# Side-chain substitutions in an antibody Fv modelled against a bacterial anti-sigma factor antagonist

Target, a bacterial anti-sigma factor antagonist: MASNFTITFEKGIVKIDLPSRLDATNTEGLQNDLKQFIGKKVEKLVFIATNLEYISSAGLRVIIFAKQKIGVDAHIFLIGASDAILNVVKMSGLDNFMTIQDSF

Starting antibody Fv: VH: EVQLVESGGGLVQPGGSLRLSCVASGFTFGDSQMNWVRQAPGKGLEWLSYINDKGNKIYYADSVKGRFTISRDNAKNSMYLQMNSLRAEDTAVYYCVRALFSPGPGGFLPNFYSWGQGTLVTVSS VL: DIVMTQSPLSLPVTPGEPASISCRSSQSLENDVLTFLDWYLQKPGQSPQLLIYLGDLQASGVPDRFSGSGSGTDFTLKISRVEAEDVGVYYCMQSRKLPTFGQGTRLEIK

Predicted starting complex, target first:
Amino acid sequence: MASNFTITFEKGIVKIDLPSRLDATNTEGLQNDLKQFIGKKVEKLVFIATNLEYISSAGLRVIIFAKQKIGVDAHIFLIGASDAILNVVKMSGLDNFMTIQDSF
Amino acid sequence: EVQLVESGGGLVQPGGSLRLSCVASGFTFGDSQMNWVRQAPGKGLEWLSYINDKGNKIYYADSVKGRFTISRDNAKNSMYLQMNSLRAEDTAVYYCVRALFSPGPGGFLPNFYSWGQGTLVTVSS
Amino acid sequence: DIVMTQSPLSLPVTPGEPASISCRSSQSLENDVLTFLDWYLQKPGQSPQLLIYLGDLQASGVPDRFSGSGSGTDFTLKISRVEAEDVGVYYCMQSRKLPTFGQGTRLEIK
């Protein structure tokens, strides 16, 4: 299924605008879109979560996938996440690996 | 180009000490999550120790706790393993390994994606 | 400690045929959100390399013929069509707690 994620790459920064849900129905599409950055120097991975209302285990795995595939040296940012999203991220331990902010 | 180069291996008698070094290049070492993993000749892999980017979060496997000390010097792009009270069963190739993530409350997410070539330590009388 | 048990320990395979390696853990490798199981390959004379992480995700540069599956305490690595370059020792590793590896499965060409 085709992905409708808005993704930009500028000056070493990959920005990903997340939709209302990140789950098994759309994570394969996001993974495929991120493959275009393989081999490029990525310094920051920025997940814009201002519209994000739900994230499943498949969604959390995509964050790990992105860092492993395109950003092993990149800093990860989670922007504008709700308390519900932050609770899920903290249960997985991923909050220890990212900068959590209201804006980028 | 990313490189991890171990050194300091050699022959040592039981009860002796040895200090291993790992010199890193091609990435920002001061941001890295570093580990030591060993492999006895003809045997499997054994994780030994973890040190975070700042050097203030450290874990050890029970088999080496109290005898081995991991440390790092970010100014020299280097990680170390001080091995004391060596035993015959410590005979192994020792690998410097870079992990993707630090441990969290949900688990230890190593994703060991970069390994050095190893340095051999032989503990024999 | 979580004990990881692999089977078989030795796996002779004809090139072009599928292969399957089992890995079992003494405790569940899942929390509510993630699966803490990796697969590594050590080719002859080389350092280990990461193949699969989080149970089923392929690491960078890993061919599509490698796949991981499983849940809870039972995990499988499959190679859909074995090639000569796949020879080596395969290790599963848990990281739900401090990392421990399985004893390894030696894949050989018949």

The site comprised a helical face bearing Arg61, Ile64 and Gln68, an adjoining loop with Val72 and Asp73, and a patch running from Met91 to Phe97. All structures and binding outcomes were computational estimates, and none was measured.

Each candidate was compared with the reference, the best design up to that point. Antibody residues are marked heavy or light and numbered sequentially along each chain; unmarked residues belong to the target.

## 1. Light Leu57→Tyr

Light Leu57, in CDR-L2, packed against Arg61. Tyrosine here was predicted to be unfavorable. It kept that contact and hydrogen-bonded to Gln31, but light Val33 left Ser92 and light Ser60 lost its backbone bond to Gln68. The larger ring may have displaced the light chain.

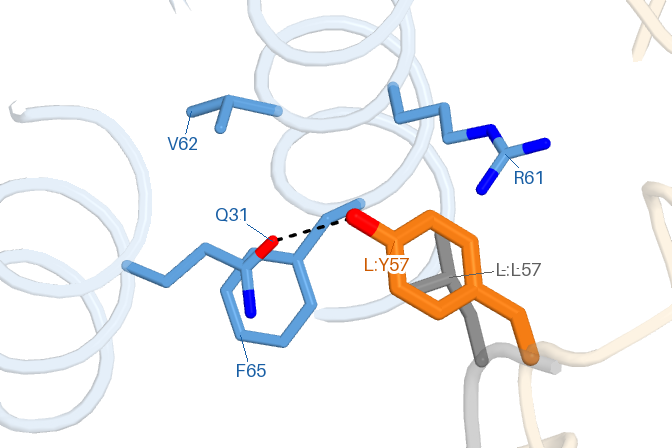
Light Leu57→Tyr with Gln31, Arg61 and Phe65, showing the old side chain in gray, the new in orange and target residues in blue. In every panel, a dashed line is a polar contact in that particular model; the text goes by what most predictions agree on, which may be fewer bonds.

## 2. Light Leu57→Lys

The same leucine, lying against Arg61, was next changed to lysine. The resulting antibody was expected to bind far worse. No reliable binding orientation emerged, so repulsion between the lysine and Arg61 remained only a plausible explanation.

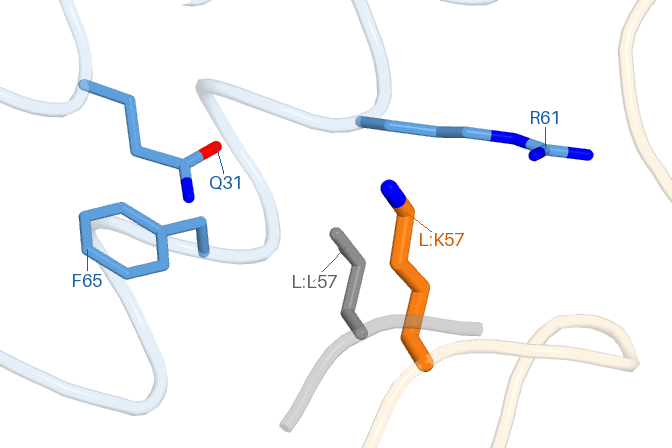
Light Leu57→Lys with Gln31, Arg61 and Phe65.

## 3. Heavy Arg98→Leu

Heavy Arg98, at the base of CDR-H3, formed a salt bridge with Asp73. With leucine, the modelled complex appeared more stable, and this candidate became the reference. The leucine and heavy Phe27 packed on Val72, which heavy Tyr113 left, while heavy Thr28 hydrogen-bonded to Asp73. Nonpolar cover for the valine, with a new polar partner for the aspartate, apparently outweighed the salt bridge.

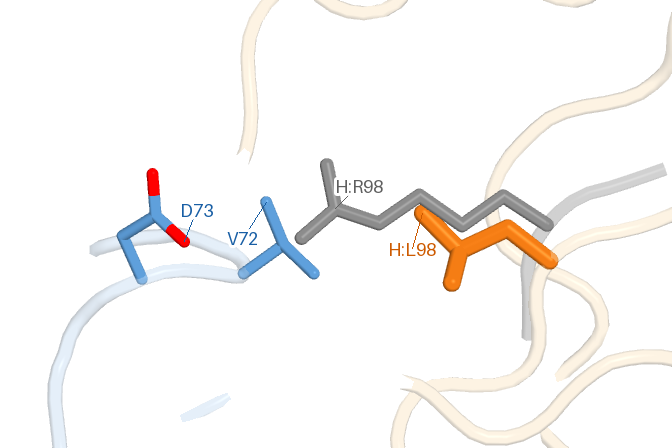
Heavy Arg98→Leu with Val72 and Asp73.

## 4. Heavy Gly106→Arg

Heavy Gly106, in CDR-H3, shared a main-chain hydrogen bond with Met91. In the presence of arginine, predicted binding was enhanced, and the substitution was kept. The arginine packed on Met91 instead, and heavy Pro103 lost its backbone bond to Asn96. No salt bridge appeared, so the benefit may have come from the side chain's aliphatic stem or a less flexible loop.

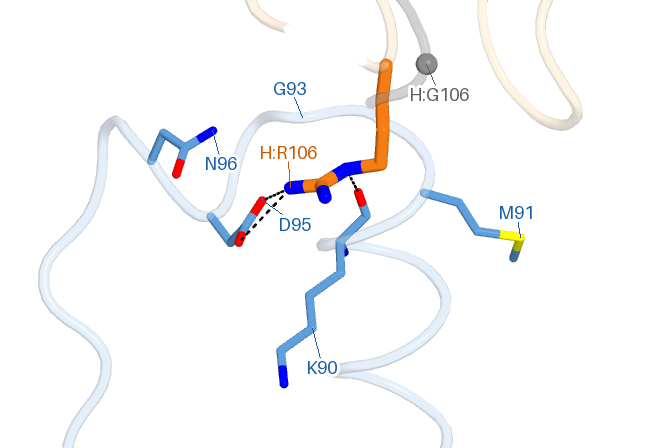
Heavy Gly106→Arg with Lys90, Met91, Gly93 and Asp95.

## 5. Heavy Asn111→Met

Heavy Asn111, also in CDR-H3, only grazed Gln68. Methionine was computed to be unfavorable and was not retained. It reached Ile64, but that added packing may not have compensated for removing a polar group beside the glutamine.

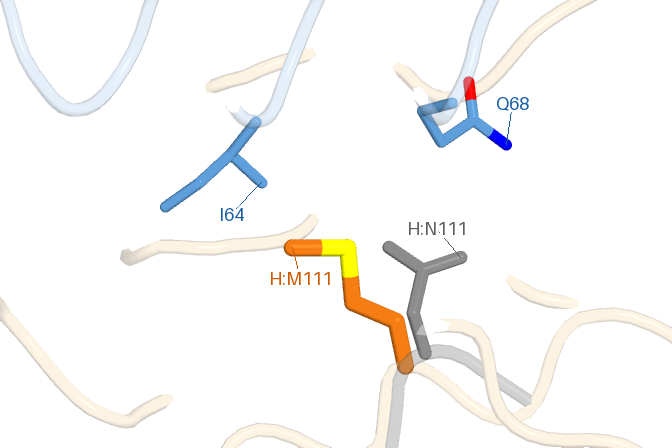
Heavy Asn111→Met with Ile64 and Gln68.

## 6. Heavy Leu109→Lys

Heavy Leu109 rested on Ile64 from CDR-H3. Given lysine here, the antibody was predicted to bind worse. The lysine left Ile64 and merely brushed Gly93 and Asn96, suggesting that a charged side chain was poorly suited to this hydrophobic surface.

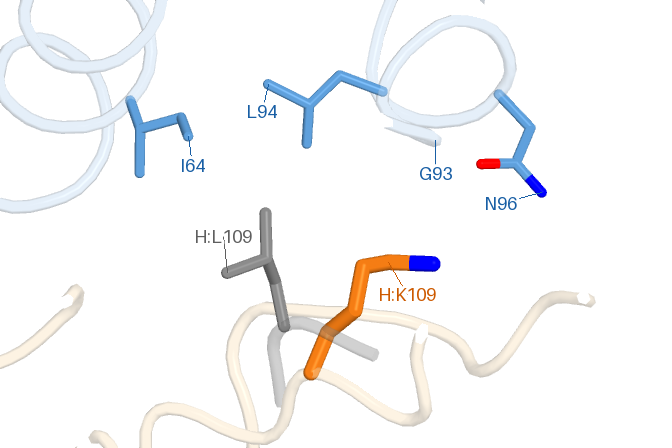
Heavy Leu109→Lys with Ile64, Gly93, Leu94 and Asn96.

## 7. Light Tyr53→Ser

The framework residue light Tyr53 lay across Ile64 and Gln68. Carrying serine, the modelled complex appeared less stable than the reference. Serine hydrogen-bonded to Gln68 but did not reach Ile64, while light Leu57 moved from Arg61 to Phe65. A small hydroxyl group probably could not replace the ring's broad surface.

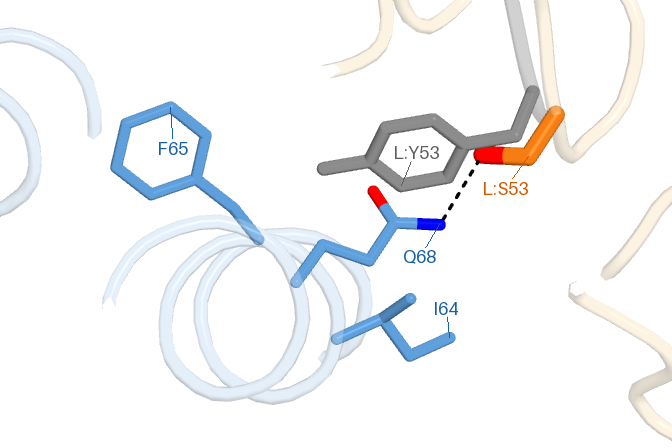
Light Tyr53→Ser with Ile64, Phe65 and Gln68.

## 8. Light Leu34→Ile

Light Leu34, in CDR-L1, contacted Ile64 and Ser92. With isoleucine, computed binding was diminished. Only the Ser92 contact survived, and heavy Leu109 also lost Ile64. Since the residues are isomers, the likely cause was shape: isoleucine branches closer to the backbone.

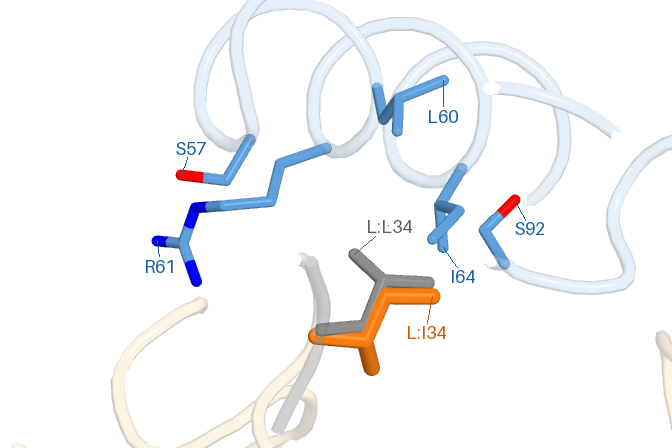
Light Leu34→Ile with Leu60, Arg61, Ile64 and Ser92.

## 9. Light Tyr53→Gln

Light Tyr53, still covering Ile64 and Gln68, was replaced with glutamine. The prediction was unfavorable. Like serine, glutamine bonded to Gln68 and gave up Ile64; heavy-chain packing on Ile64 and Val72 also receded. Both results suggested that the ring's packing mattered more than a hydrogen bond.

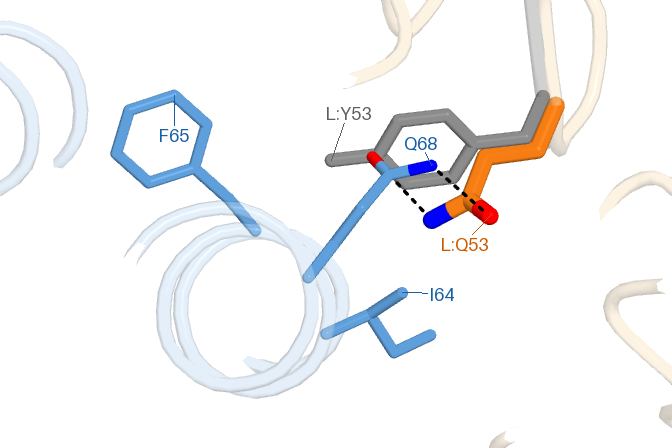
Light Tyr53→Gln with Ile64, Phe65 and Gln68.

## 10. Heavy Leu98→Pro

Heavy Leu98, introduced in candidate 3, packed on Val72. An antibody given proline instead was expected to bind worse, so leucine stayed. Proline made no persistent contact with the target, probably because its ring was too short, and it may also have distorted the base of the loop.

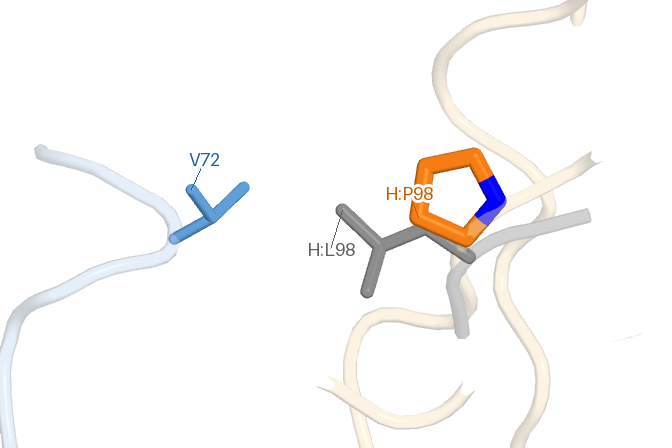
Heavy Leu98→Pro with Val72.

## 11. Light Phe36→Leu

Light Phe36, in CDR-L1, made only marginal contact with Ser92. With leucine, the complex was predicted to be more stable, and this candidate became the reference. The leucine had no lasting target contact, but heavy Phe108 now packed on Gly93 and Leu94, and heavy Gln33 on Phe97. The effect seemed indirect, with the smaller residue perhaps letting the heavy-chain loops settle onto this patch.

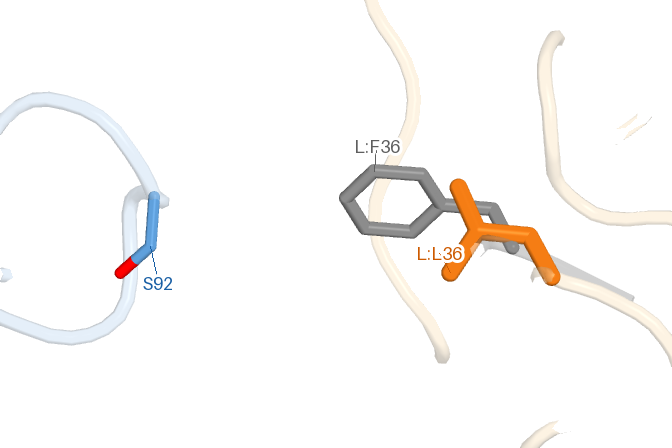
Light Phe36→Leu with Ser92.

## 12. Heavy Phe27→Leu

Heavy Phe27, in CDR-H1, packed against Val72. In the presence of leucine, predicted binding fell sharply. The leucine lost Val72 and scarcely reached Asp73, and heavy-chain packing on His75, Lys67 and Phe97 was reduced. Such scattered losses suggested that the ring also helped position the surrounding loops.

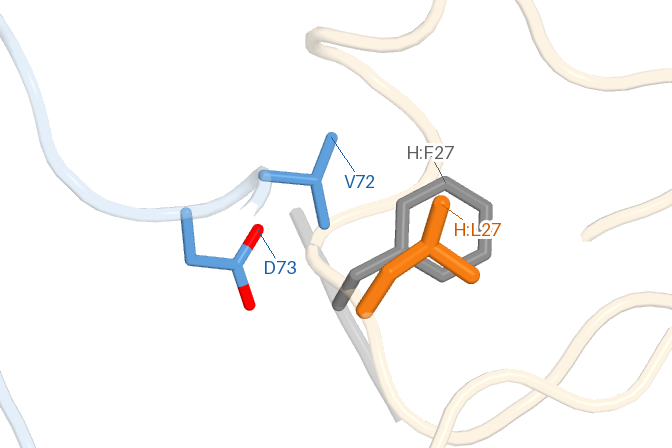
Heavy Phe27→Leu with Val72 and Asp73.

## 13. Light Ala59→Asn

Light Ala59, in CDR-L2, lightly touched Gln68 and Lys69. Asparagine was computed to be unfavorable. It hydrogen-bonded to Gln68, but the heavy Gln33 and Phe108 contacts gained in candidate 11 disappeared, while heavy Arg106 and Leu109 engaged that patch instead. The new bond may have come at the price of a poorer fit elsewhere.

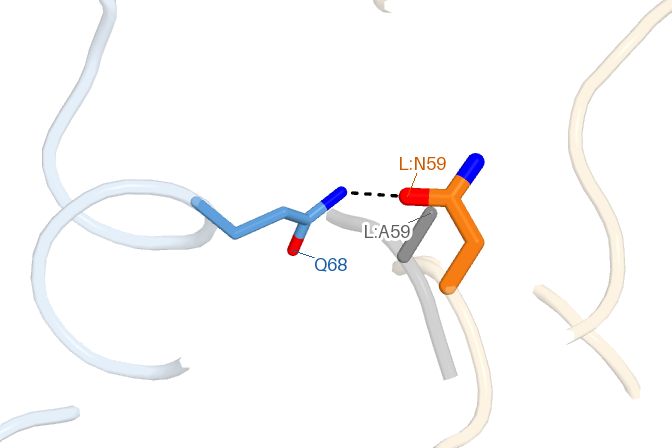
Light Ala59→Asn with Gln68.

## 14. Light Asp56→Asn

Light Asp56, in CDR-L2, formed a salt bridge with Arg61. Given the neutral amide, the antibody was expected to bind worse. Asparagine still hydrogen-bonded to Arg61, although heavy-chain contacts around His75 and Phe97 shifted. Because the two side chains are similar in shape, loss of charge was the likeliest cause.

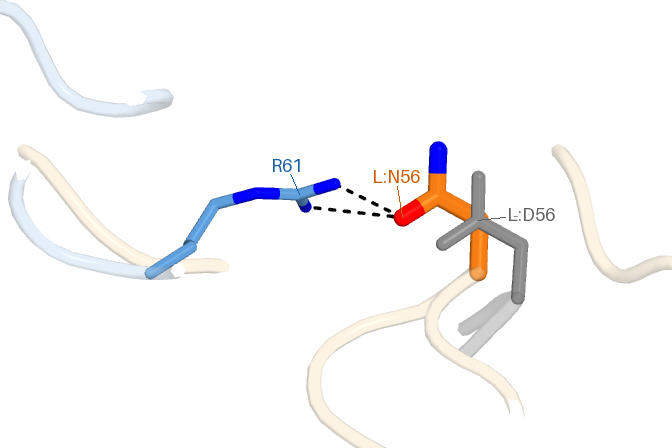
Light Asp56→Asn with Arg61.

## 15. Light Asp56→Leu

The same aspartate, paired with Arg61, was then changed to leucine. The modelled complex appeared far less stable than the reference. Its geometry could not be placed with confidence, but leucine offers neither charge nor hydrogen bonding, which would explain why it fared worse than asparagine.

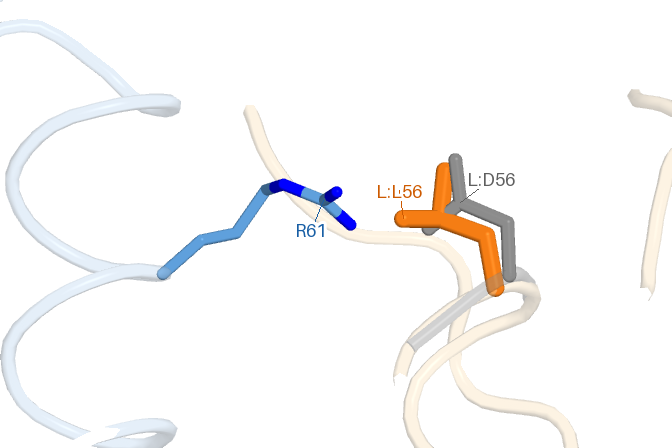
Light Asp56→Leu with Arg61, the variant laid onto the earlier design's pose.

## 16. Heavy Leu100→Tyr

Heavy Leu100, in CDR-H3, sat among Lys67, Gln68 and Val72. With tyrosine, computed binding was greatly diminished. The ring kept those contacts, reached Gly71 and bonded to the Gln68 backbone, while heavy Asn111 lost the hydrogen bond it made to Gln68 in the reference. Crowding was possible, but the contacts did not explain so large a decline.

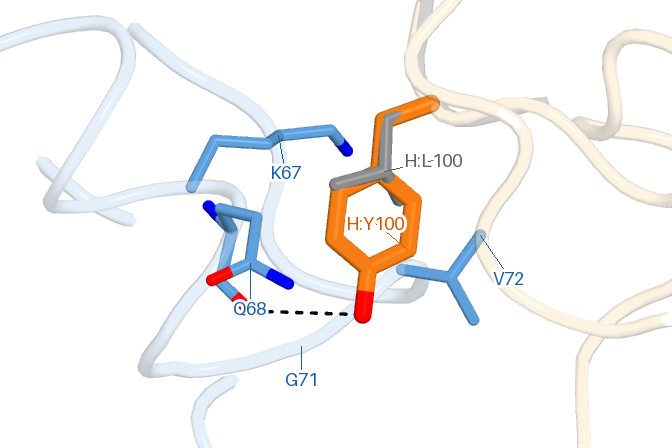
Heavy Leu100→Tyr with Lys67, Gln68, Gly71 and Val72.

## 17. Heavy Ser102→Tyr

Heavy Ser102, in CDR-H3, touched Phe97. Tyrosine was predicted to be unfavorable, leaving the reference unchanged. It packed on Asn96 and Phe97 and bonded to the Asn96 backbone, but the heavy Gln33 and Phe108 contacts from candidate 11 were again lost. Its bulk may have displaced better-fitting neighbors.

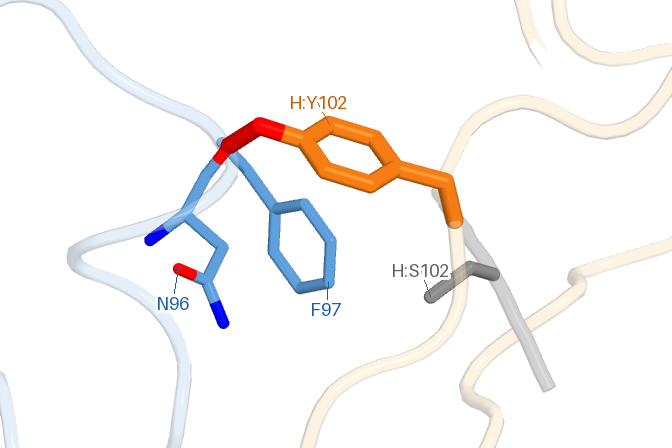
Heavy Ser102→Tyr with Asn96 and Phe97.

## The final design and the preferences of the site

The best design was candidate 11, carrying heavy Arg98→Leu + heavy Gly106→Arg + light Phe36→Leu. It was predicted to bind far better than the starting antibody, with a confidently modelled interface.

Final antibody Fv: VH: EVQLVESGGGLVQPGGSLRLSCVASGFTFGDSQMNWVRQAPGKGLEWLSYINDKGNKIYYADSVKGRFTISRDNAKNSMYLQMNSLRAEDTAVYYCVLALFSPGPRGFLPNFYSWGQGTLVTVSS VL: DIVMTQSPLSLPVTPGEPASISCRSSQSLENDVLTLLDWYLQKPGQSPQLLIYLGDLQASGVPDRFSGSGSGTDFTLKISRVEAEDVGVYYCMQSRKLPTFGQGTRLEIK

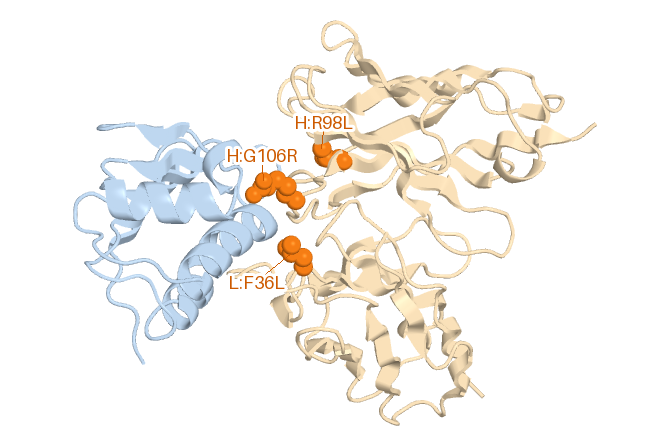
The whole final complex, with the target in pale blue, the antibody in pale orange and side chains differing from the start as orange spheres.

The predictions favored well-fitted nonpolar cover on Ile64, supplied by light Leu34, Tyr53 and Leu54 and heavy Phe101 and Leu109. Val72 was best served by an aromatic ring at heavy 27 and leucines at heavy 98 and 100, with heavy Thr28 bonding to the adjacent Asp73. Arg61 favored a negative charge at light 56 and leucine at light 57.

On the patch from Met91 to Phe97, the models favored packing by heavy Phe108 and Gln33, accompanied by leucine at light 36 and a small residue at heavy 102. Arginine was preferred to glycine at heavy 106, although its Met91 contact did not persist in the final model.

The predictions disfavored lysine beside Arg61 or Ile64, removal of the charge at light 56, and loss of the rings at light 53 and heavy 27. They also disfavored tyrosine at light 57, heavy 100 or heavy 102, methionine at heavy 111 and proline at heavy 98. A new hydrogen bond to Gln68 never sufficed to improve predicted binding, and preserving the packing around it appeared more valuable.